Nanobody variants against a Sphingomonas L,D-TPase domain

The binder covers a patch of strands and neighbouring loops on the L,D-TPase catalytic domain-containing protein from Sphingomonas. This surface mixes aromatic rings, prolines and valines with polar and charged side chains.

Target sequence: MAFGDFAWDETGVPAGPIWMRVDLSRQILSVFRGEDEIGTSVILYGQDATPTPTGNFPIRGLETNHRSRNYDAMMPYTLWLTADGVAIHGSNVQQGLATHGCIGVPLAFAQKLFAVAKRGDVVSVVP

Starting nanobody: QVQLQESGGGLVQPGGSLRLSCAASGFTGDFLLLSWVRQAPGEGREWVSTIFVAVGVIYYADSVEGRFTIARDNVKNTLYLLMDSLKSDDTAVYYCARRVNLPGRRPVTYWGQGTQVTVSS

Backbone model:
Amino acid sequence: MAFGDFAWDETGVPAGPIWMRVDLSRQILSVFRGEDEIGTSVILYGQDATPTPTGNFPIRGLETNHRSRNYDAMMPYTLWLTADGVAIHGSNVQQGLATHGCIGVPLAFAQKLFAVAKRGDVVSVVP
Amino acid sequence: QVQLQESGGGLVQPGGSLRLSCAASGFTGDFLLLSWVRQAPGEGREWVSTIFVAVGVIYYADSVEGRFTIARDNVKNTLYLLMDSLKSDDTAVYYCARRVNLPGRRPVTYWGQGTQVTVSS
């Protein structure tokens, strides 16, 4: 799976909890419904002094379009993971700016994820 | 070697109650999530309930919400499904499943052998 690529297919997937797995070593975010993976994307994550944290994070909140004051940039389809500002959001994965711990996914993928995720859904981030 | 063993199934009348148990052995790591899944004859597997271990987030299928309760006993490493107000549509083999995160690999799911629940008037 190349940078900027993603797959999304919910066809025939039965009901189940929505949850996400972020694999930092593989640079992949997977979206599950129950036992089935319904979406997969390459990611950007924190590669500077503020690395993306590992652990299990219930989504704290959803924001259709957030403006980051620290970086004067828009964060479309933001899913907040931590109180101190780590999120999953839509991103131009080809820009040279490193994230400061956030997880960036292609805009179209972020939109699809935002449509199915809810506050409380678990994001599991592994090294 | 990880082993999962369900118990507590049986024959019950509509409106009755059962408590299913799932004991794990051969594994000392933390599970990411624990689930109950059921399968009626001739049907596909149907997800019933899930608990995310570290954060305690719980989900129920619409068909069982309000009637079933998932719970765990960390000391005994045992998963429970408390089933109340049972209906004939709940007749199925009930499986427990435990999913583990492994860095750099896809999540691995361990399945039990199943326990039969029959709700019959």
């Amino acid at each position: 799976m190349a940078f900027g690529d993603f797959a999304w297919d919910e066809t025939g997937v039965p009901a189940g909890p929505i949850w996400m797995r972020v694999d930092l070593s593989r640079q992949i975010l997977s979206v599950f419904r129950g036992e089935d993976e319904i979406g997969t994307s390459v990611i950007l994550y924190g590669q500077d002094a503020t690395p993306t944290p590992t652990g299990n994070f219930p989504i704290r909140g959803l924001e259709t379009n957030h403006r980051s004051r620290n970086y004067d940039a828009m964060m479309p389809y933001t899913l907040w993971l931590t109180a101190d500002g780590v999120a999953i959001h839509g991103s131009n994965v080809q820009q040279g700016l490193a994230t400061h711990g956030c997880i960036g996914v292609p805009l179209a993928f972020a939109q699809k994820l935002f449509a199915v995720a809810k506050r409380g859904d678990v994001v599991s981030v592994v090294p | 070697q990880v082993q999962l063993q369900e118990s507590g199934g049986g024959l019950v009348q509509p409106g009755g109650s059962l408590r299913l148990s799932c004991a794990a052995s051969g594994f000392t790591g933390d599970f990411l999530l624990l689930s109950w899944v059921r399968q009626a004859p001739g049907e596909g597997r149907e997800w019933v309930s899930t608990i995310f271990v570290a954060v305690g987030v719980i989900y129920y299928a619409d068909s069982v919400e309000g009637r079933f309760t998932i719970a765990r006993d960390n000391v005994k490493n045992t998963l429970y499904l408390l089933m109340d107000s049972l209906k004939s549509d709940d007749t199925a083999v009930y499986y427990c499943a435990r999913r583990v995160n492994l860095p750099g690999r896809r999540p691995v799911t361990y399945w039990g052998q199943g326990t039969q629940v029959t709700v019959s008037s």

Every structure and binding verdict here comes from computation rather than experiment. Residues are numbered sequentially along each chain, not by an antibody scheme. Each design is made from and compared with the reference, the best variant so far, which is initially the starting nanobody.

1. Is the Y59L version a better binder than the reference? Prediction: No, it is a far poorer one. Binder Tyr59, in CDR2, rests against target Pro17 and hydrogen-bonds to target Asp121. With leucine, the model cannot place the binder reliably, so the new contacts are unknown. Leucine lacks both the flat ring and the hydroxyl, which probably suit this pairing of proline and aspartate.

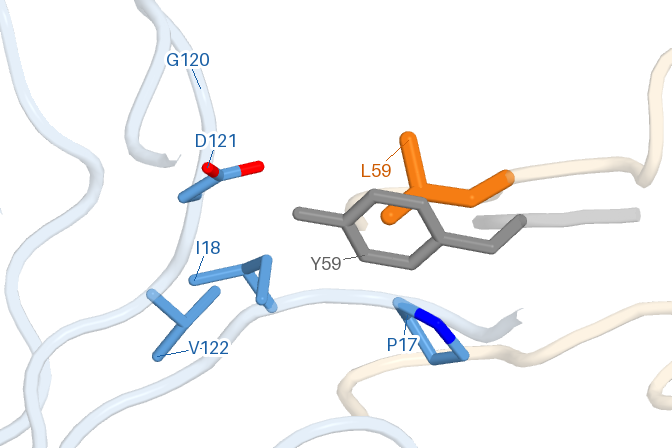
Y59L near target Pro17 and Asp121, with the old side chain in gray, the new one in orange and target residues in blue. Throughout, dashed lines are the polar contacts of just the one model drawn; a bond that most other predictions lack is treated as absent in the text.

2. If the reference acquires A54D, which way does binding move? Prediction: Upward, most likely. Binder Ala54, in CDR2, only grazes target Asn56, whereas aspartate hydrogen-bonds to it. The bond between carboxylate and amide may outweigh a salt bridge lost elsewhere, between binder Arg106 and target Glu37. This design becomes the reference.

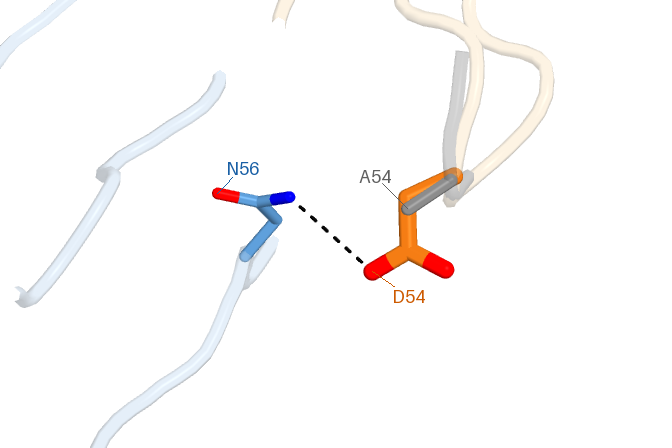
A54D beside target Asn56.

3. In the model, does V57S tighten or loosen the complex? Prediction: It loosens it greatly. Binder Val57, in CDR2, sits against target Pro58 and Val122, while the serine design has no dependable modelled arrangement. A small polar side chain is probably a poor cover for these two nonpolar residues.

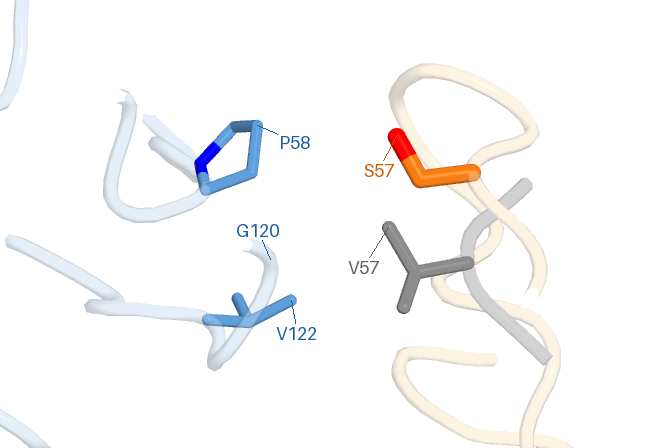
V57S with target Pro58, Gly120 and Val122.

4. Does R105V make a better binder than the reference? Prediction: No, they are on par. Binder Arg105, in CDR3, hydrogen-bonds to target Arg21 through its own backbone, and valine does the same. That probably explains why the side chain matters little here. The reference keeps Arg105.

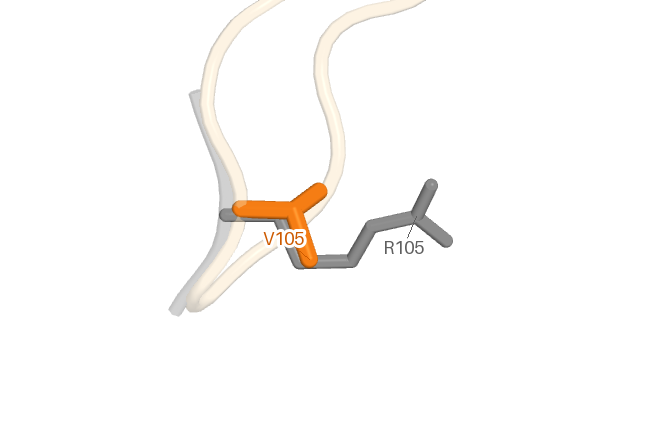
R105V, with no target residue near enough to be drawn.

5. Suppose the reference takes on Y59R: where does binding go? Prediction: Steeply downward. Binder Tyr59 touches target Pro17 and bonds to target Asp121, but the arginine design cannot be positioned with confidence. Although arginine could in principle pair with aspartate, its flexible chain seems no better than leucine at replacing the aromatic ring.

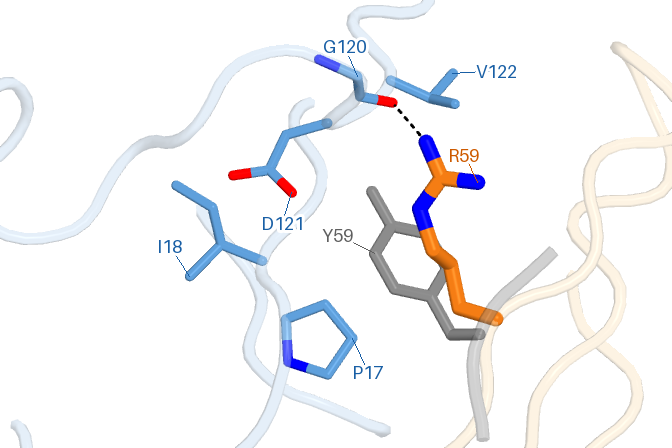
Y59R with target Pro17, Asp121 and Val122.

6. Is the modelled complex tighter or looser with P107S? Prediction: Much looser. Binder Pro107, in CDR3, lies against target Arg21, which serine hardly reaches. Binder Asn101 also loses its hydrogen bond to target Ser124. Proline's rigid ring may both supply a contact surface and hold the loop in shape for its neighbours.

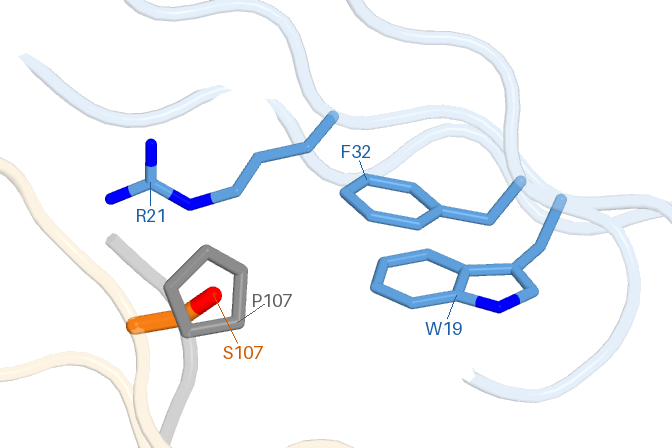
P107S with target Trp19, Arg21 and Phe32.

7. Would the N101L version outperform the reference? Prediction: No, it binds far more weakly. Binder Asn101, in CDR3, hydrogen-bonds to target Arg21 and Ser124. Leucine is similar in size, but its side chain can form neither bond. This is the likely cause, although the new complex is too uncertain to show its contacts.

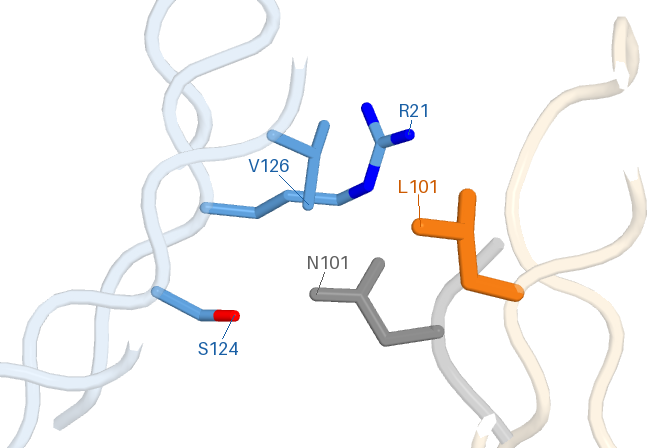
N101L with target Arg21, Ser124 and Val126.

8. If R99I enters the reference, in which direction does binding shift? Prediction: Upward. Binder Arg99, in CDR3, touches target Trp19, Phe32 and Glu35, forms a salt bridge with that glutamate and bonds to the backbone of target Gly34. Isoleucine keeps only the packing against Trp19 and Glu35. Elsewhere, binder Thr109 loses its hydrogen bond to Glu35, and binder Arg106 regains its salt bridge with target Glu37. A compact hydrophobic side chain may suit the tryptophan better than a charge that must shed water to fit. This design, carrying A54D and R99I, becomes the reference.

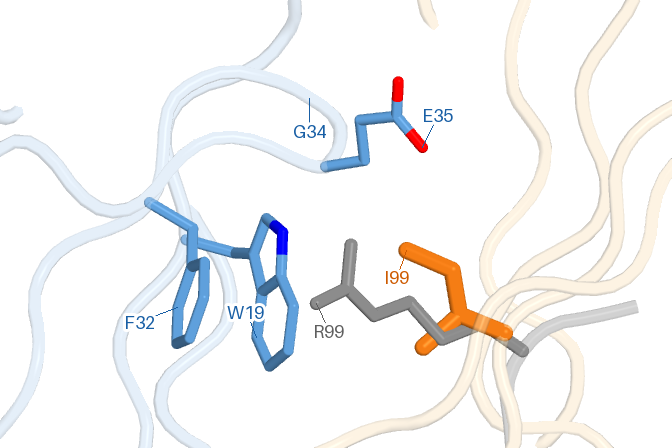
R99I with target Trp19, Phe32, Gly34 and Glu35.

9. Do L32F and D54A together tighten or loosen the modelled complex? Prediction: They tighten it. Binder Leu32, in CDR1, touches only target Trp19, while phenylalanine also reaches target Val122 and Ser124. Returning binder position 54 to alanine gives up the hydrogen bond to target Asn56, and binder Asn101 loses its packing against target Arg21. The wider reach of the ring is a plausible source of the gain, but neither mutation is tested alone in this background. Both carry forward into the new reference.

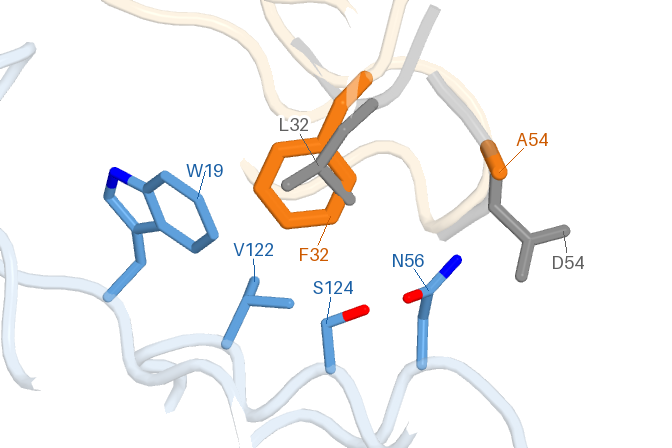
L32F and D54A with target Trp19, Asn56, Val122 and Ser124.

10. Is the I99F design a better binder than the reference? Prediction: No, it is much poorer. Both side chains contact target Trp19, but with phenylalanine the neighbours suffer: binder Phe32 loses target Val122, and binder Pro107 loses Trp19 and the target's own Phe32. The broad, rigid ring probably crowds a space that isoleucine fits, so hydrophobicity alone seems insufficient.

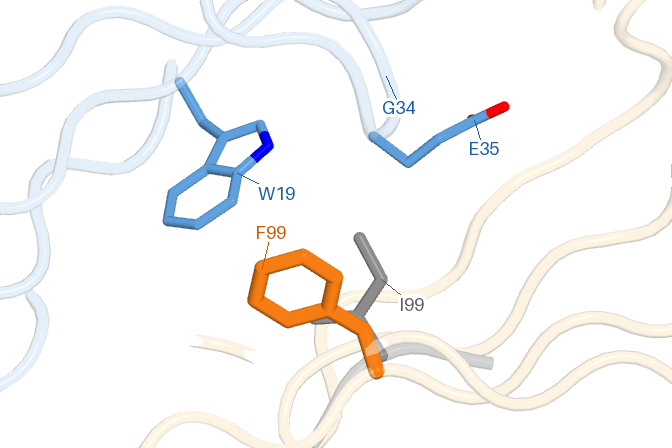
I99F with target Trp19, Gly34 and Glu35.

11. Were the reference to acquire T109Y, how would binding move? Prediction: Sharply downward. Binder Thr109, in CDR3, leans on target Glu35. Tyrosine keeps that contact and adds a hydrogen bond to the backbone of target Gly34, so the contacts do not explain the drop. Its bulk may be hard to accommodate beside this target loop.

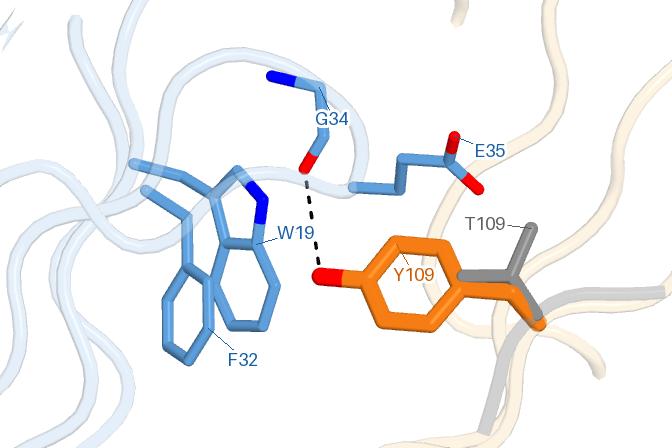
T109Y with target Gly34 and Glu35.

12. Does N101Y tighten or loosen the computed complex? Prediction: It loosens it considerably. In this reference, binder Asn101 touches target Trp19 and hydrogen-bonds to target Arg21 and Ser124. Tyrosine lies against Trp19 and Arg21 but makes neither bond, and binder Phe32 loses target Trp19, Val122 and Ser124. New contacts from binder Phe31 to target Asn56 and from binder Thr109 to target Glu35 do not compensate. The larger residue appears to sacrifice the polar bonds and displace CDR1 as well.

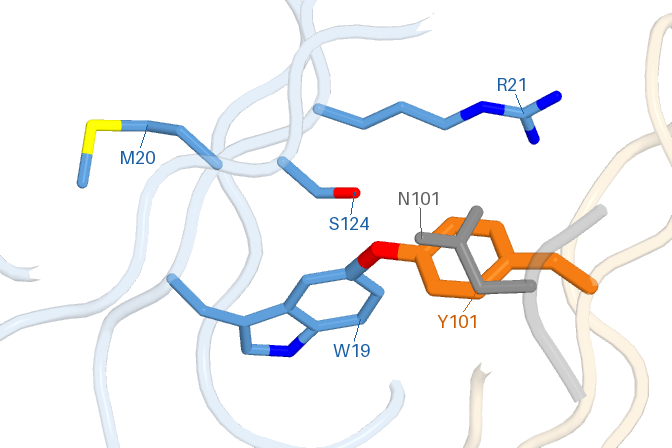
N101Y with target Trp19, Arg21 and Ser124.

13. Does the P107M version bind better than the reference? Prediction: No, far worse. Binder Pro107 now nestles against target Trp19, Arg21 and Phe32, whereas methionine yields no trustworthy placement of the binder. Methionine is nonpolar but long and flexible, which suggests that the site depends on proline's compact shape or its restraint of the backbone.

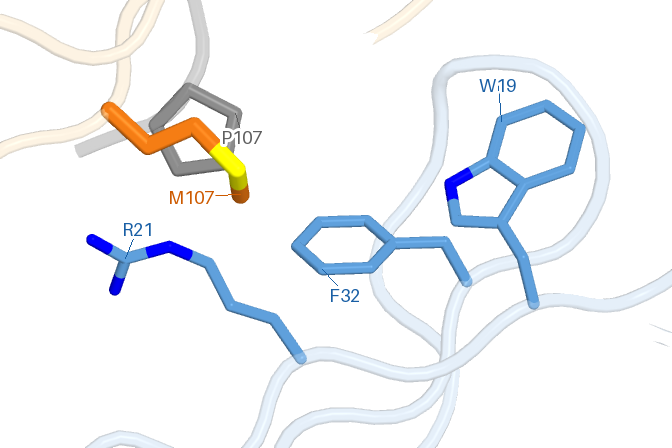
P107M with target Trp19, Arg21 and Phe32.

14. With P107T added to the reference, which way does binding go? Prediction: A long way down. Threonine only brushes target Trp19, Arg21 and Phe32, all of which proline contacts closely. Over in CDR2, binder Val57 also loses target Pro58 and Val122. As with serine and methionine, removing the ring may alter CDR3, here enough to shift how the nanobody sits.

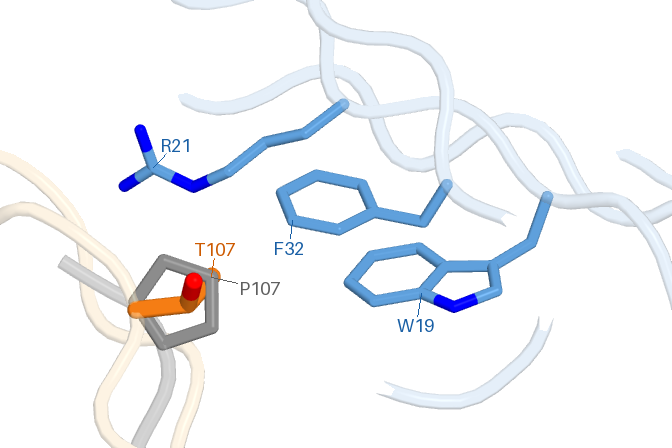
P107T with target Trp19, Arg21 and Phe32.

15. In the model, does the pair Y59G and T109S tighten or loosen the complex? Prediction: It loosens it greatly. Binder Tyr59 covers target Pro17 and hydrogen-bonds to target Asp121 and the backbone of target Gly120 and Asp121, while glycine makes no lasting contact. Binder Thr50 loses Pro17 too. Serine at binder position 109 still touches target Glu35 and adds a hydrogen bond to it. Given designs 1 and 5, the missing tyrosine is the likelier cause, though this design cannot separate the two mutations.

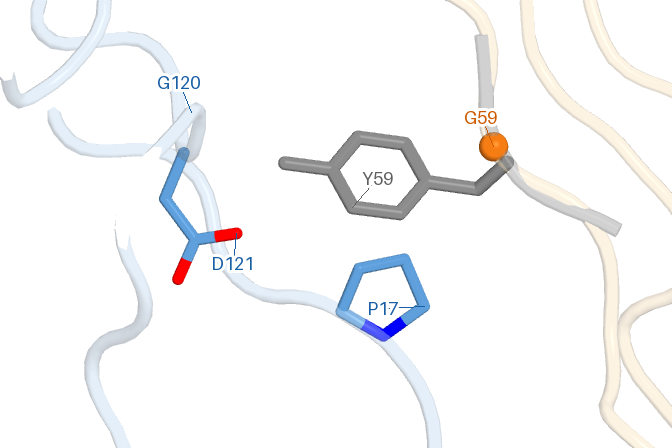
Y59G with target Pro17, Gly120 and Asp121.

16. Does N101L give a better binder now that the reference carries L32F and R99I? Prediction: No, it again gives a far poorer one. Leucine keeps asparagine's contact with target Trp19 but lacks its hydrogen bonds to target Arg21 and Ser124. Binder Val57, Pro103 and Pro107 also lose target Pro58, Pro127 and Arg21, respectively. Together with designs 7 and 12, this suggests that a small polar side chain anchors CDR3 here.

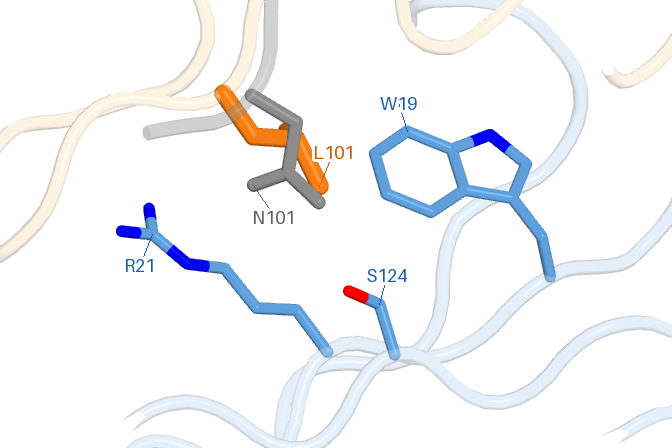
N101L with target Trp19, Arg21 and Ser124.

The best variant overall is design 9, which differs from the start by L32F and R99I. It is predicted to bind far better than the starting nanobody, and its interface is modelled with confidence.

Final sequence: QVQLQESGGGLVQPGGSLRLSCAASGFTGDFFLLSWVRQAPGEGREWVSTIFVAVGVIYYADSVEGRFTIARDNVKNTLYLLMDSLKSDDTAVYYCARIVNLPGRRPVTYWGQGTQVTVSS

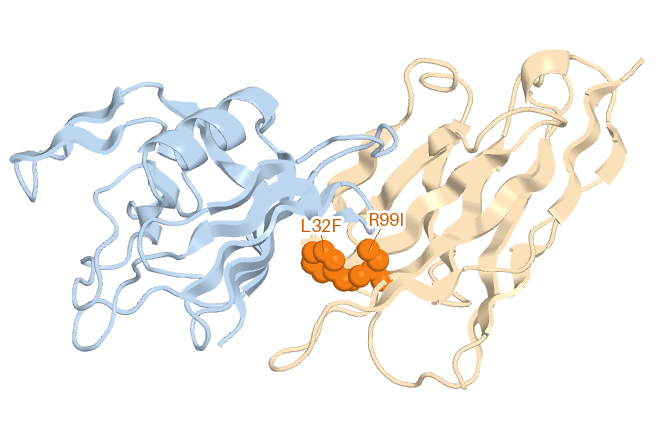
The whole final complex, with the target in pale blue, the binder in pale orange and the side chains changed by L32F and R99I as orange spheres.

The predictions favor a binder that surrounds target Trp19 with closely fitting nonpolar side chains: phenylalanine at binder position 32 (tested only alongside D54A), isoleucine at 99 and proline at 107. They also favor asparagine at 101, bonding to target Arg21 and Ser124. In CDR2, they favor valine at 57 against target Pro58 and Val122, and tyrosine at 59 to cover target Pro17 and bond to target Asp121. Binder position 105 makes its contact through the backbone and tolerates valine, while aspartate at 54 helps in the starting background but is absent from the best design. The changes to avoid, by these predictions, are replacing binder Tyr59 or Pro107, putting a small polar residue at 57, trading the hydrogen bonds of Asn101 for hydrophobic bulk, and placing aromatic rings at 99 or 109.